User: The target is the exodeoxyribonuclease 7 small subunit from Actinomycetes: MSEEDGKQKPTYEQARTRLEEIVTRLESGGAPLAESMKLWEAGEKLAAYCQQFLDSAKEKIEASKQTES

The starting binder is a nanobody, numbered sequentially along its chain: EVQLVESGGGLVKPGGSLRLSCAASGFSLSLNTSAWFRQAPGKEREFVSAIKVTGGTYYADSVKGRFTISRDNAKNSLYLQMNSLRAEDTAVYYCAAEVWDFDDDDIWINNVWGQGTLVTVSS

Predicted complex (target, then binder):
């Protein structure tokens, strides 16, 4: 029986690793155009996700600096 | 809706061969890590083989050199070629994937399993 335990959001590490795998696949060449377009689109979404995660961490760091006065 | 459906199981004599198939729908195998697992009667489900997005393949020690995983992205299908079959390979074989959902404003991971296909190796 296929049962979902529910979807989960990837951690930064999971997303970073998956992005690296996609880039490696694209760099290896030989993928058909349709596959390459899917890989590129997924990579673009993962890059944005990783950036948003990093931006949130930057905000927390800057907030703690403002409380250090 | 995401789904994996296995086929190709059956009865085979020791030393024989079988090829298992797994058809994916609702997601692309090219974007996801896919794997085969198996469960023999009275035993825990165990890892058999995996293929990563990169095309890299991995095998349990018990099947190295005898089993070959492959993926056909155009048919959105995963395969397991099983050669030199032994009695201990008798099990229900499951297809699985760690599915990354990119279709909305966010990204989600979901683990998907097929229903299994029985392989019996008997003289």
């Amino acid at each position: 029986m296929s049962e979902e335990d529910g979807k989960q959001k990837p951690t930064y590490e999971q997303a970073r690793t998956r992005l690296e795998e996609i880039v490696t696949r694209l760099e290896s060449g030989g993928a058909p155009l349709a596959e390459s377009m899917k890989l590129w689109e997924a990579g673009e979404k993962l890059a944005a996700y990783c950036q948003q995660f990093l931006d949130s961490a930057k905000e927390k760091i800057e907030a703690s600096k403002q409380t250090e006065s | 809706e995401v789904q994996l459906v296995e086929s190709g199981g059956g009865l085979v004599k020791p030393g024989g061969s079988l090829r298992l198939s797994c058809a994916a729908s609702g997601f692309s195998l090219s974007l996801n890590t896919s794997a085969w697992f198996r469960q023999a009667p009275g035993k825990e489900r165990e890892f058999v083989s995996a293929i990563k997005v990169t095309g890299g393949t991995y095998y349990a020690d018990s099947v190295k050199g005898r089993f070959t995983i492959s993926r056909d992205n155009a048919k959105n299908s995963l395969y397991l070629q099983m050669n030199s079959l032994r009695a201990e390979d008798t099990a229900v074989y499951y297809c699985a994937a760690e599915v990354w959902d990119f279709d909305d404003d966010d990204i989600w991971i979901n683990n998907v399993w097929g229903q299994g296909t029985l392989v019996t190796v008997s003289s």

Expert: All structures and outcomes here are computational predictions, not measurements.

User: Could you estimate whether W100F+I109L strengthens, weakens or preserves binding?

Expert: Strengthens, by this estimate. Like the tryptophan before it, binder Phe100 rests against target Pro10, Gln14, Ala15, Arg18 and Leu46. Binder Leu109 keeps the backbone hydrogen bond to target Gln8 and the contact with Pro10, and adds Gln14. The backbone of binder Glu98 also gains a hydrogen bond to target Arg18. The two nonpolar replacements may fit better together, though neither can be credited alone. This mutant becomes the template for further edits.

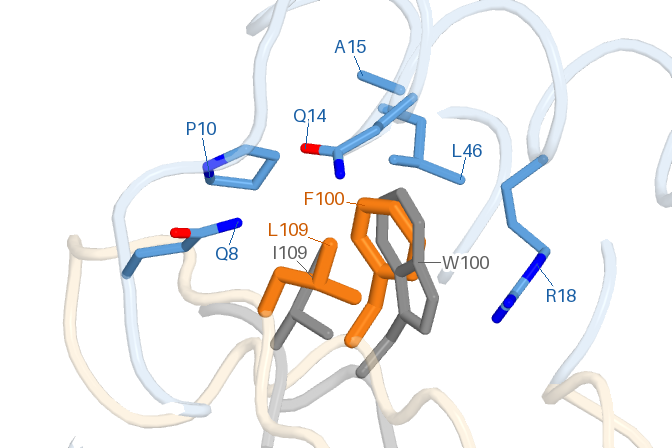
W100F+I109L near target Pro10, Gln14 and Arg18, with old side chains gray, new ones orange and target residues blue. Only one of the repeated predictions is pictured each time, with dashes for its possible hydrogen bonds; some don't hold up in repeat predictions, and the text doesn't count them.

User: Suppose T33A+I107L were introduced. What would happen to binding?

Expert: It would probably weaken. Binder Ala33 lacks the hydroxyl that lets threonine hydrogen-bond to target Glu21. Binder Leu107 still meets target Pro10 and Tyr49, but loses Leu46 and a backbone hydrogen bond to Lys9. Either edit could be responsible, and neither is kept.

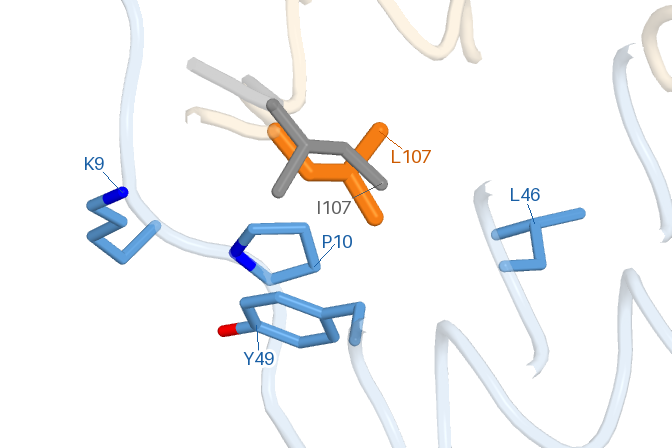
I107L beside target Lys9, Pro10, Leu46 and Tyr49.

User: Does N32A+F102M sacrifice binding strength?

Expert: No, predicted strength improves. Binder Ala32 gives up asparagine's hydrogen bond to target Arg18, but binder Thr33 forms one instead and binder Val53 gains contact with that arginine. The smaller residue may let its neighbors settle closer. Binder Met102 covers target Ala42, Lys45 and Leu46, as phenylalanine does. The effects cannot be separated, and both edits enter the template.

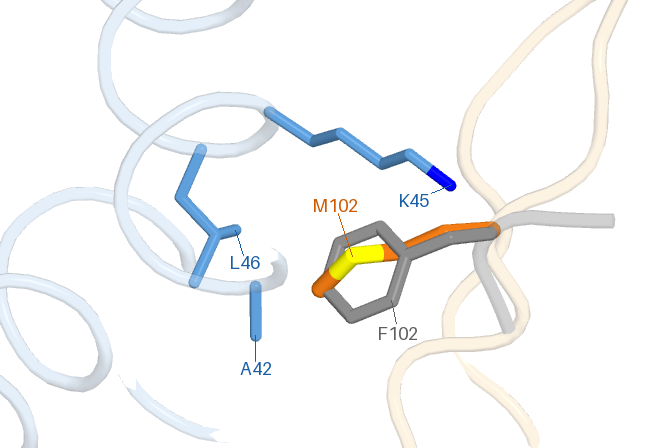
F102M beside target Ala42, Lys45 and Leu46.

User: What is your best estimate for I107T+N110P: stronger, weaker or preserved binding?

Expert: Far weaker, by this estimate, with no reliable placement of the binder. In the template, binder Ile107 lies against target Pro10, Lys45, Leu46 and Tyr49, and binder Asn110 against target Lys7. Threonine offers less nonpolar surface, and proline may distort the loop's backbone, but both explanations are inferences. The template stands.

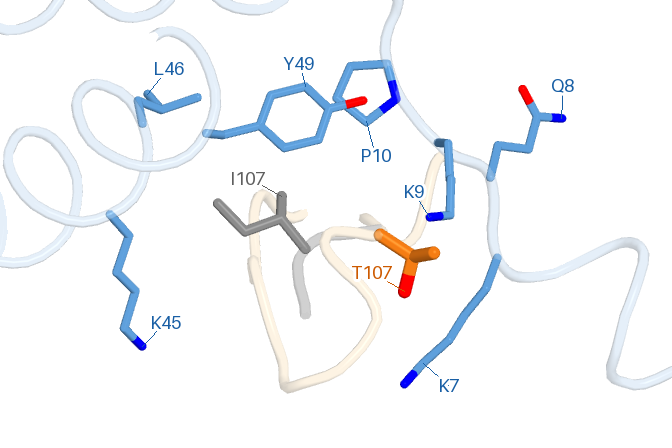
I107T with target Pro10, Lys45, Leu46 and Tyr49.

User: What would happen to binding with K52H+F100D?

Expert: It would probably weaken greatly, and no trustworthy complex emerges. The template's Lys52 forms a salt bridge with target Glu21, which a shorter, mostly neutral histidine is unlikely to maintain. Binder Asp100 would put a charge where a ring covers target Pro10, Ala15 and Leu46, probably at a cost in lost hydration. Both edits are dropped.

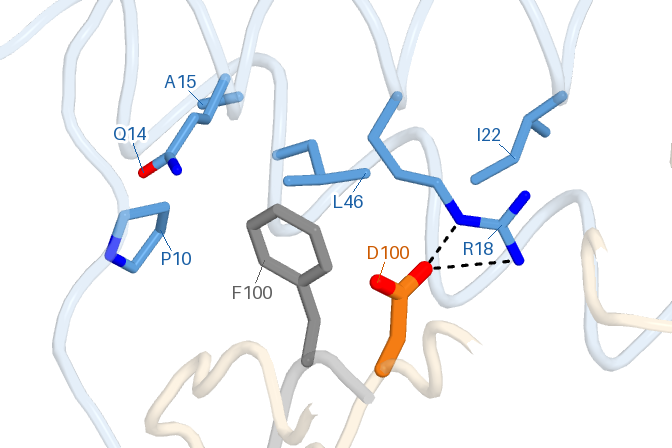
F100D among target Pro10, Gln14, Ala15, Arg18 and Leu46.

User: Does V53Q+N110D sacrifice binding strength?

Expert: Yes, a great deal of predicted strength is sacrificed, and the binder's position becomes uncertain. The template's Val53 sits against target Arg18, Glu21 and Ile22, where a longer, polar glutamine may fit poorly. Binder Asp110 would add a charge near target Lys7. This mutant alone cannot tell the effects apart, and the template is unchanged.

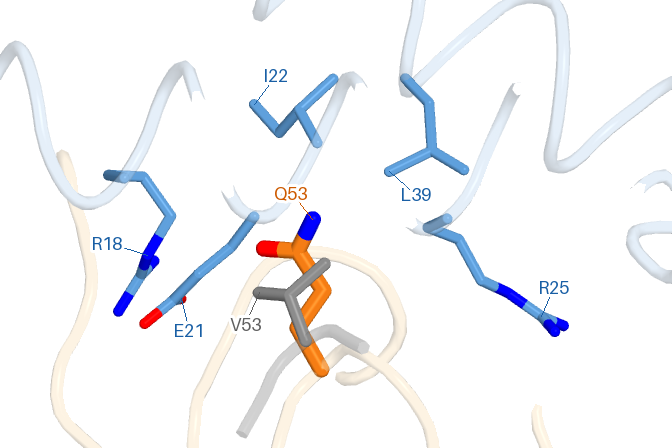
V53Q near target Arg18, Glu21, Ile22 and Arg25.

User: Would you expect M102F+N110D to strengthen, weaken or preserve binding?

Expert: Preserve it, by this estimate. Binder Phe102 meets the same target Ala42, Lys45 and Leu46, and binder Asp110 stays against target Lys7. Since aspartate is tolerated here, V53Q looks the likelier cause of the previous mutant's loss. The template keeps Met102 and Asn110.

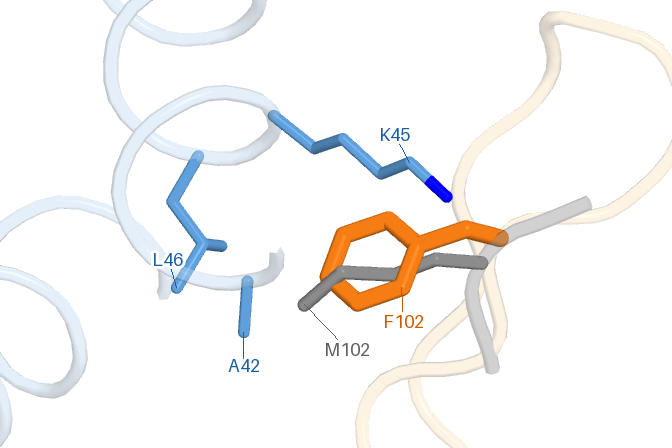
M102F beside target Ala42, Lys45 and Leu46.

User: Suppose the binder carried S30F+E98R. How would binding respond?

Expert: Probably little change at all. Binder Phe30 extends serine's contact with target Glu35 to Lys38 and Leu39. Reversing the charge at binder position 98 removes a salt bridge to target Arg18, though the backbone hydrogen bond survives. Added packing may offset the lost charge pair, or both may matter little. Neither edit is adopted.

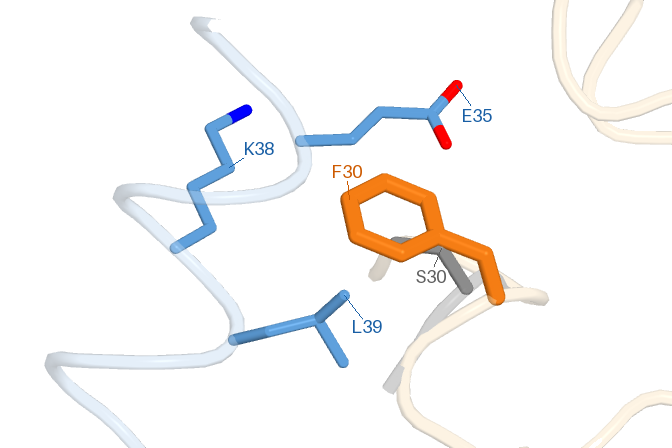
S30F beside target Glu35, Lys38 and Leu39.

User: Does F100M+L109H cost binding strength?

Expert: Yes, modelled strength falls. Binder Met100 retains target Pro10, Gln14 and Arg18 but loses Ala15 and Leu46, suggesting that a flexible chain fills this site less fully than a ring. Binder His109 keeps leucine's contacts, although it is more polar. The hydrogen bond from binder Thr33 to target Arg18 also disappears. The template stays.

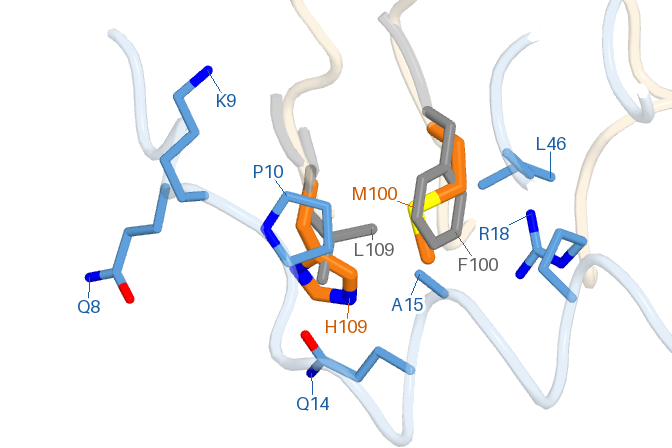
F100M+L109H with target Gln8, Pro10, Gln14, Ala15, Arg18 and Leu46.

User: By your estimate, does D106E+N110Q strengthen, weaken or preserve binding?

Expert: Preserves it, by this estimate. Each edit lengthens a side chain by one carbon while keeping its chemistry. Binder Glu106 maintains the salt bridge to target Lys9, and binder Gln110 still leans on target Lys7. With no clear gain, neither is carried forward.

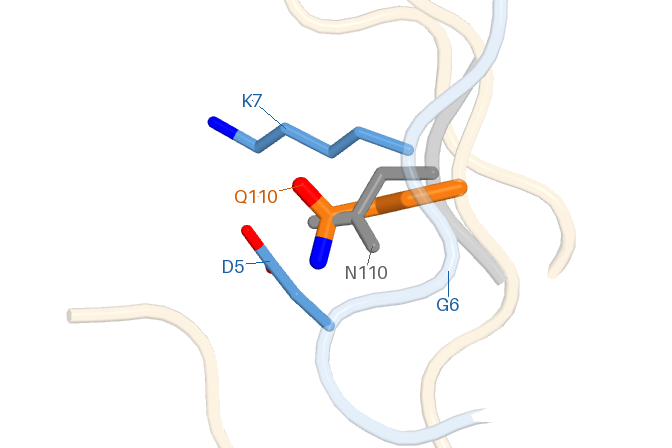
N110Q near target Asp5, Gly6 and Lys7.

User: If K52S+N110E were introduced, what would binding do?

Expert: It would probably weaken. Binder Ser52, short and uncharged, loses the salt bridge to target Glu21 and hardly reaches that residue. Binder Glu110 remains against target Lys7. The missing lysine is the more plausible cause, though it is not isolated. Both edits are set aside.

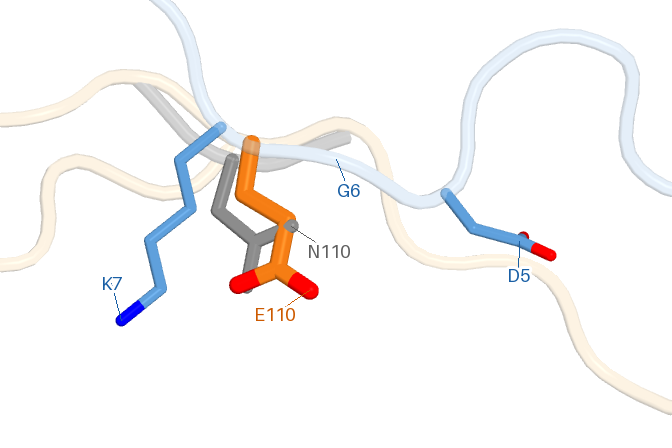
N110E near target Asp5, Gly6 and Lys7.

User: Is binding strength sacrificed with F100Q+L109E?

Expert: Yes, predicted strength drops sharply, leaving no dependable bound structure. The template's Phe100 and Leu109 both touch target Pro10 and Gln14. An amide and a carboxylate would probably disrupt this nonpolar cluster, consistent with the losses in the mutants carrying Asp100 or Met100. The template is retained.

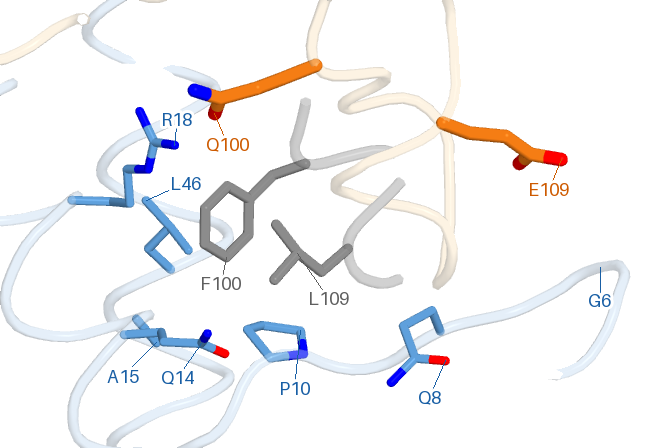
F100Q+L109E with target Gln8, Pro10, Gln14, Ala15, Arg18 and Leu46.

User: Could you estimate whether A32D+K52L strengthens, weakens or preserves binding?

Expert: Weakens, by this estimate. Binder Asp32 gains a salt bridge to target Arg18, but binder Leu52 cannot pair with target Glu21 and only grazes it. Binder Leu109 also loses target Gln14. The new charge pair apparently fails to compensate, and again a mutant lacking Lys52 falls behind. Neither edit is kept.

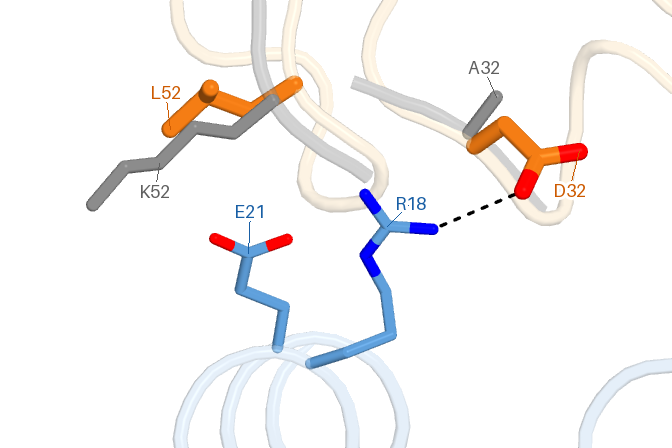
A32D+K52L beside target Arg18 and Glu21.

User: Suppose M102F+D106E were introduced. What would happen to binding?

Expert: It would likely improve. The edited residues' contacts do not explain why: binder Phe102 still covers target Ala42, Lys45 and Leu46, and binder Glu106 still pairs with target Lys9. Elsewhere, binder Thr33 and Glu98 gain target Met1 and binder Asn111 gains target Ser2, while binder Ile107 loses target Lys45 and Leu46. Each edit also appears in a neutral mutant alongside a change at position 110, so neither earns sole credit. Both enter the template.

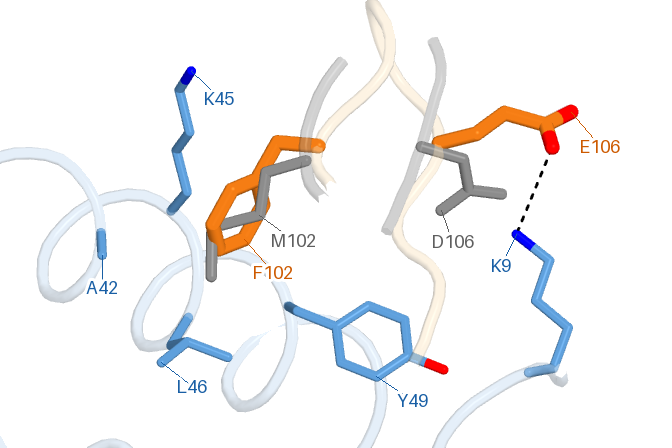
M102F+D106E with target Lys9, Ala42, Lys45, Leu46 and Tyr49.

User: Does S34M+F102V sacrifice binding strength?

Expert: Yes, strength is predicted to fall. Binder Val102 touches only target Lys45, apparently too short to reach Ala42 and Leu46 as phenylalanine and methionine do. Binder Met34 makes no lasting target contact, where serine just brushes target Met1, though it could act indirectly. The template holds.

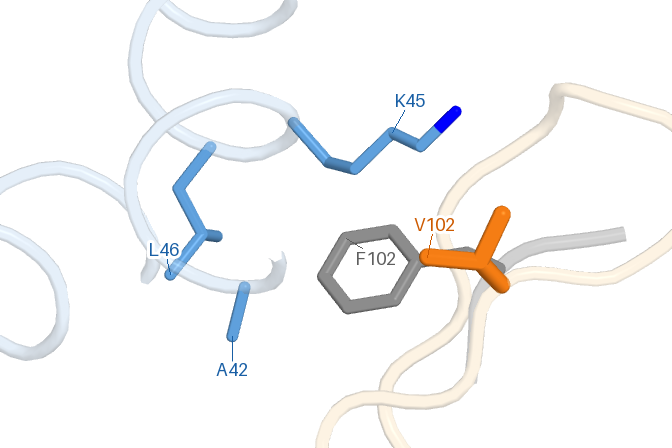
F102V beside target Ala42, Lys45 and Leu46.

User: What is your estimate for L31E+F102Y: stronger, weaker or preserved binding?

Expert: Much weaker, by this estimate. Binder Glu31 keeps the backbone hydrogen bond to target Arg18 but loses leucine's packing against Lys38 and Leu39. Despite the lysine's charge, that patch seems to prefer a nonpolar partner. Binder Tyr102 loses target Leu46, perhaps to accommodate its hydroxyl, and binder Ser28 loses a hydrogen bond to target Lys38. Both edits are dropped.

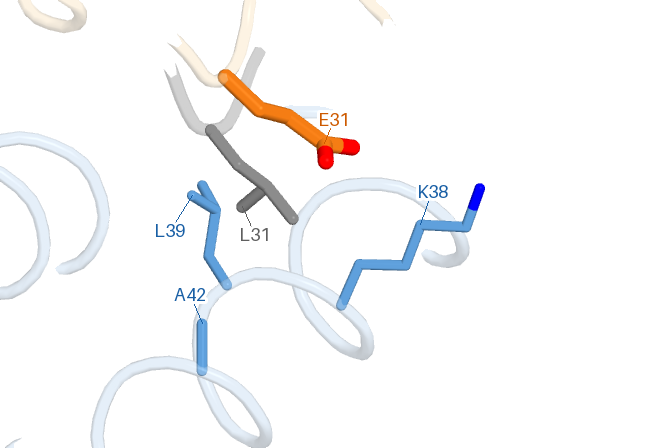
L31E beside target Lys38, Leu39 and Ala42.

User: How would binding respond to A32Y+E98H?

Expert: It would probably weaken severely. Binder Tyr32 now presses against target Arg18, while binder His98 loses glutamate's salt bridge and backbone hydrogen bond to that arginine, plus its contact with target Met1. The E98R mutant tolerates losing the salt bridge, so crowding by tyrosine or loss of the backbone bond may matter more. The template is unchanged.

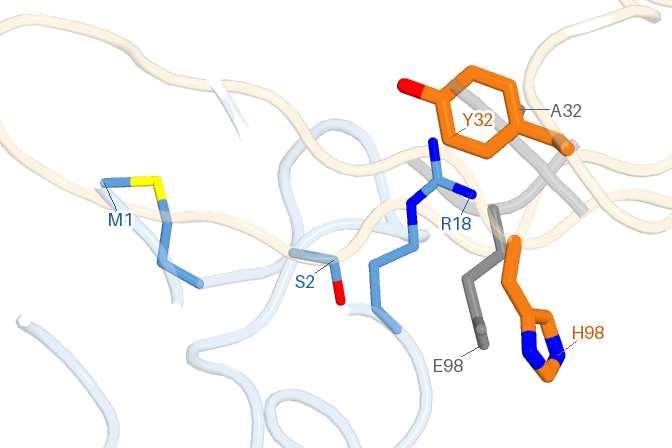
A32Y+E98H with target Met1, Ser2 and Arg18.

User: Which design ranks best overall?

Expert: The current template, which is predicted to bind far better than the start. It carries N32A+W100F+D106E+I109L, with position 102 back at phenylalanine: EVQLVESGGGLVKPGGSLRLSCAASGFSLSLATSAWFRQAPGKEREFVSAIKVTGGTYYADSVKGRFTISRDNAKNSLYLQMNSLRAEDTAVYYCAAEVFDFDDDEIWLNNVWGQGTLVTVSS

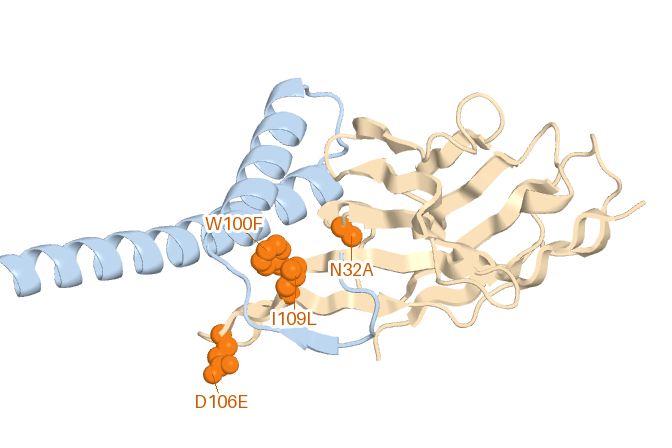
The final complex, with the target pale blue, the binder pale orange and side chains that differ from the start as orange spheres.

User: What does this target want from a binder?

Expert: The predictions favor nonpolar packing from the binder's CDR3 loop: Phe100 against target Pro10, Ala15 and Leu46, Leu109 against target Pro10 and Gln14, and Ile107 against target Pro10 and Tyr49. Binder position 102 suits phenylalanine or methionine, which span target Ala42, Lys45 and Leu46. In the other loops, they favor Leu31 on target Lys38 and Leu39, Val53 by target Ile22, and a small residue at position 32.

Around these, they favor binder Lys52 near target Glu21, an acidic residue at 106 for target Lys9, and Glu98 with its backbone bonded to target Arg18. Binder position 110 appears to accept asparagine, aspartate or glutamine.

Because the edits come in pairs, these single-position preferences are inferences. The predictions argue against polar or charged replacements at binder positions 31, 53, 100, 107 and 109, valine or tyrosine at 102, bulk at 32, proline at 110, and giving up Lys52.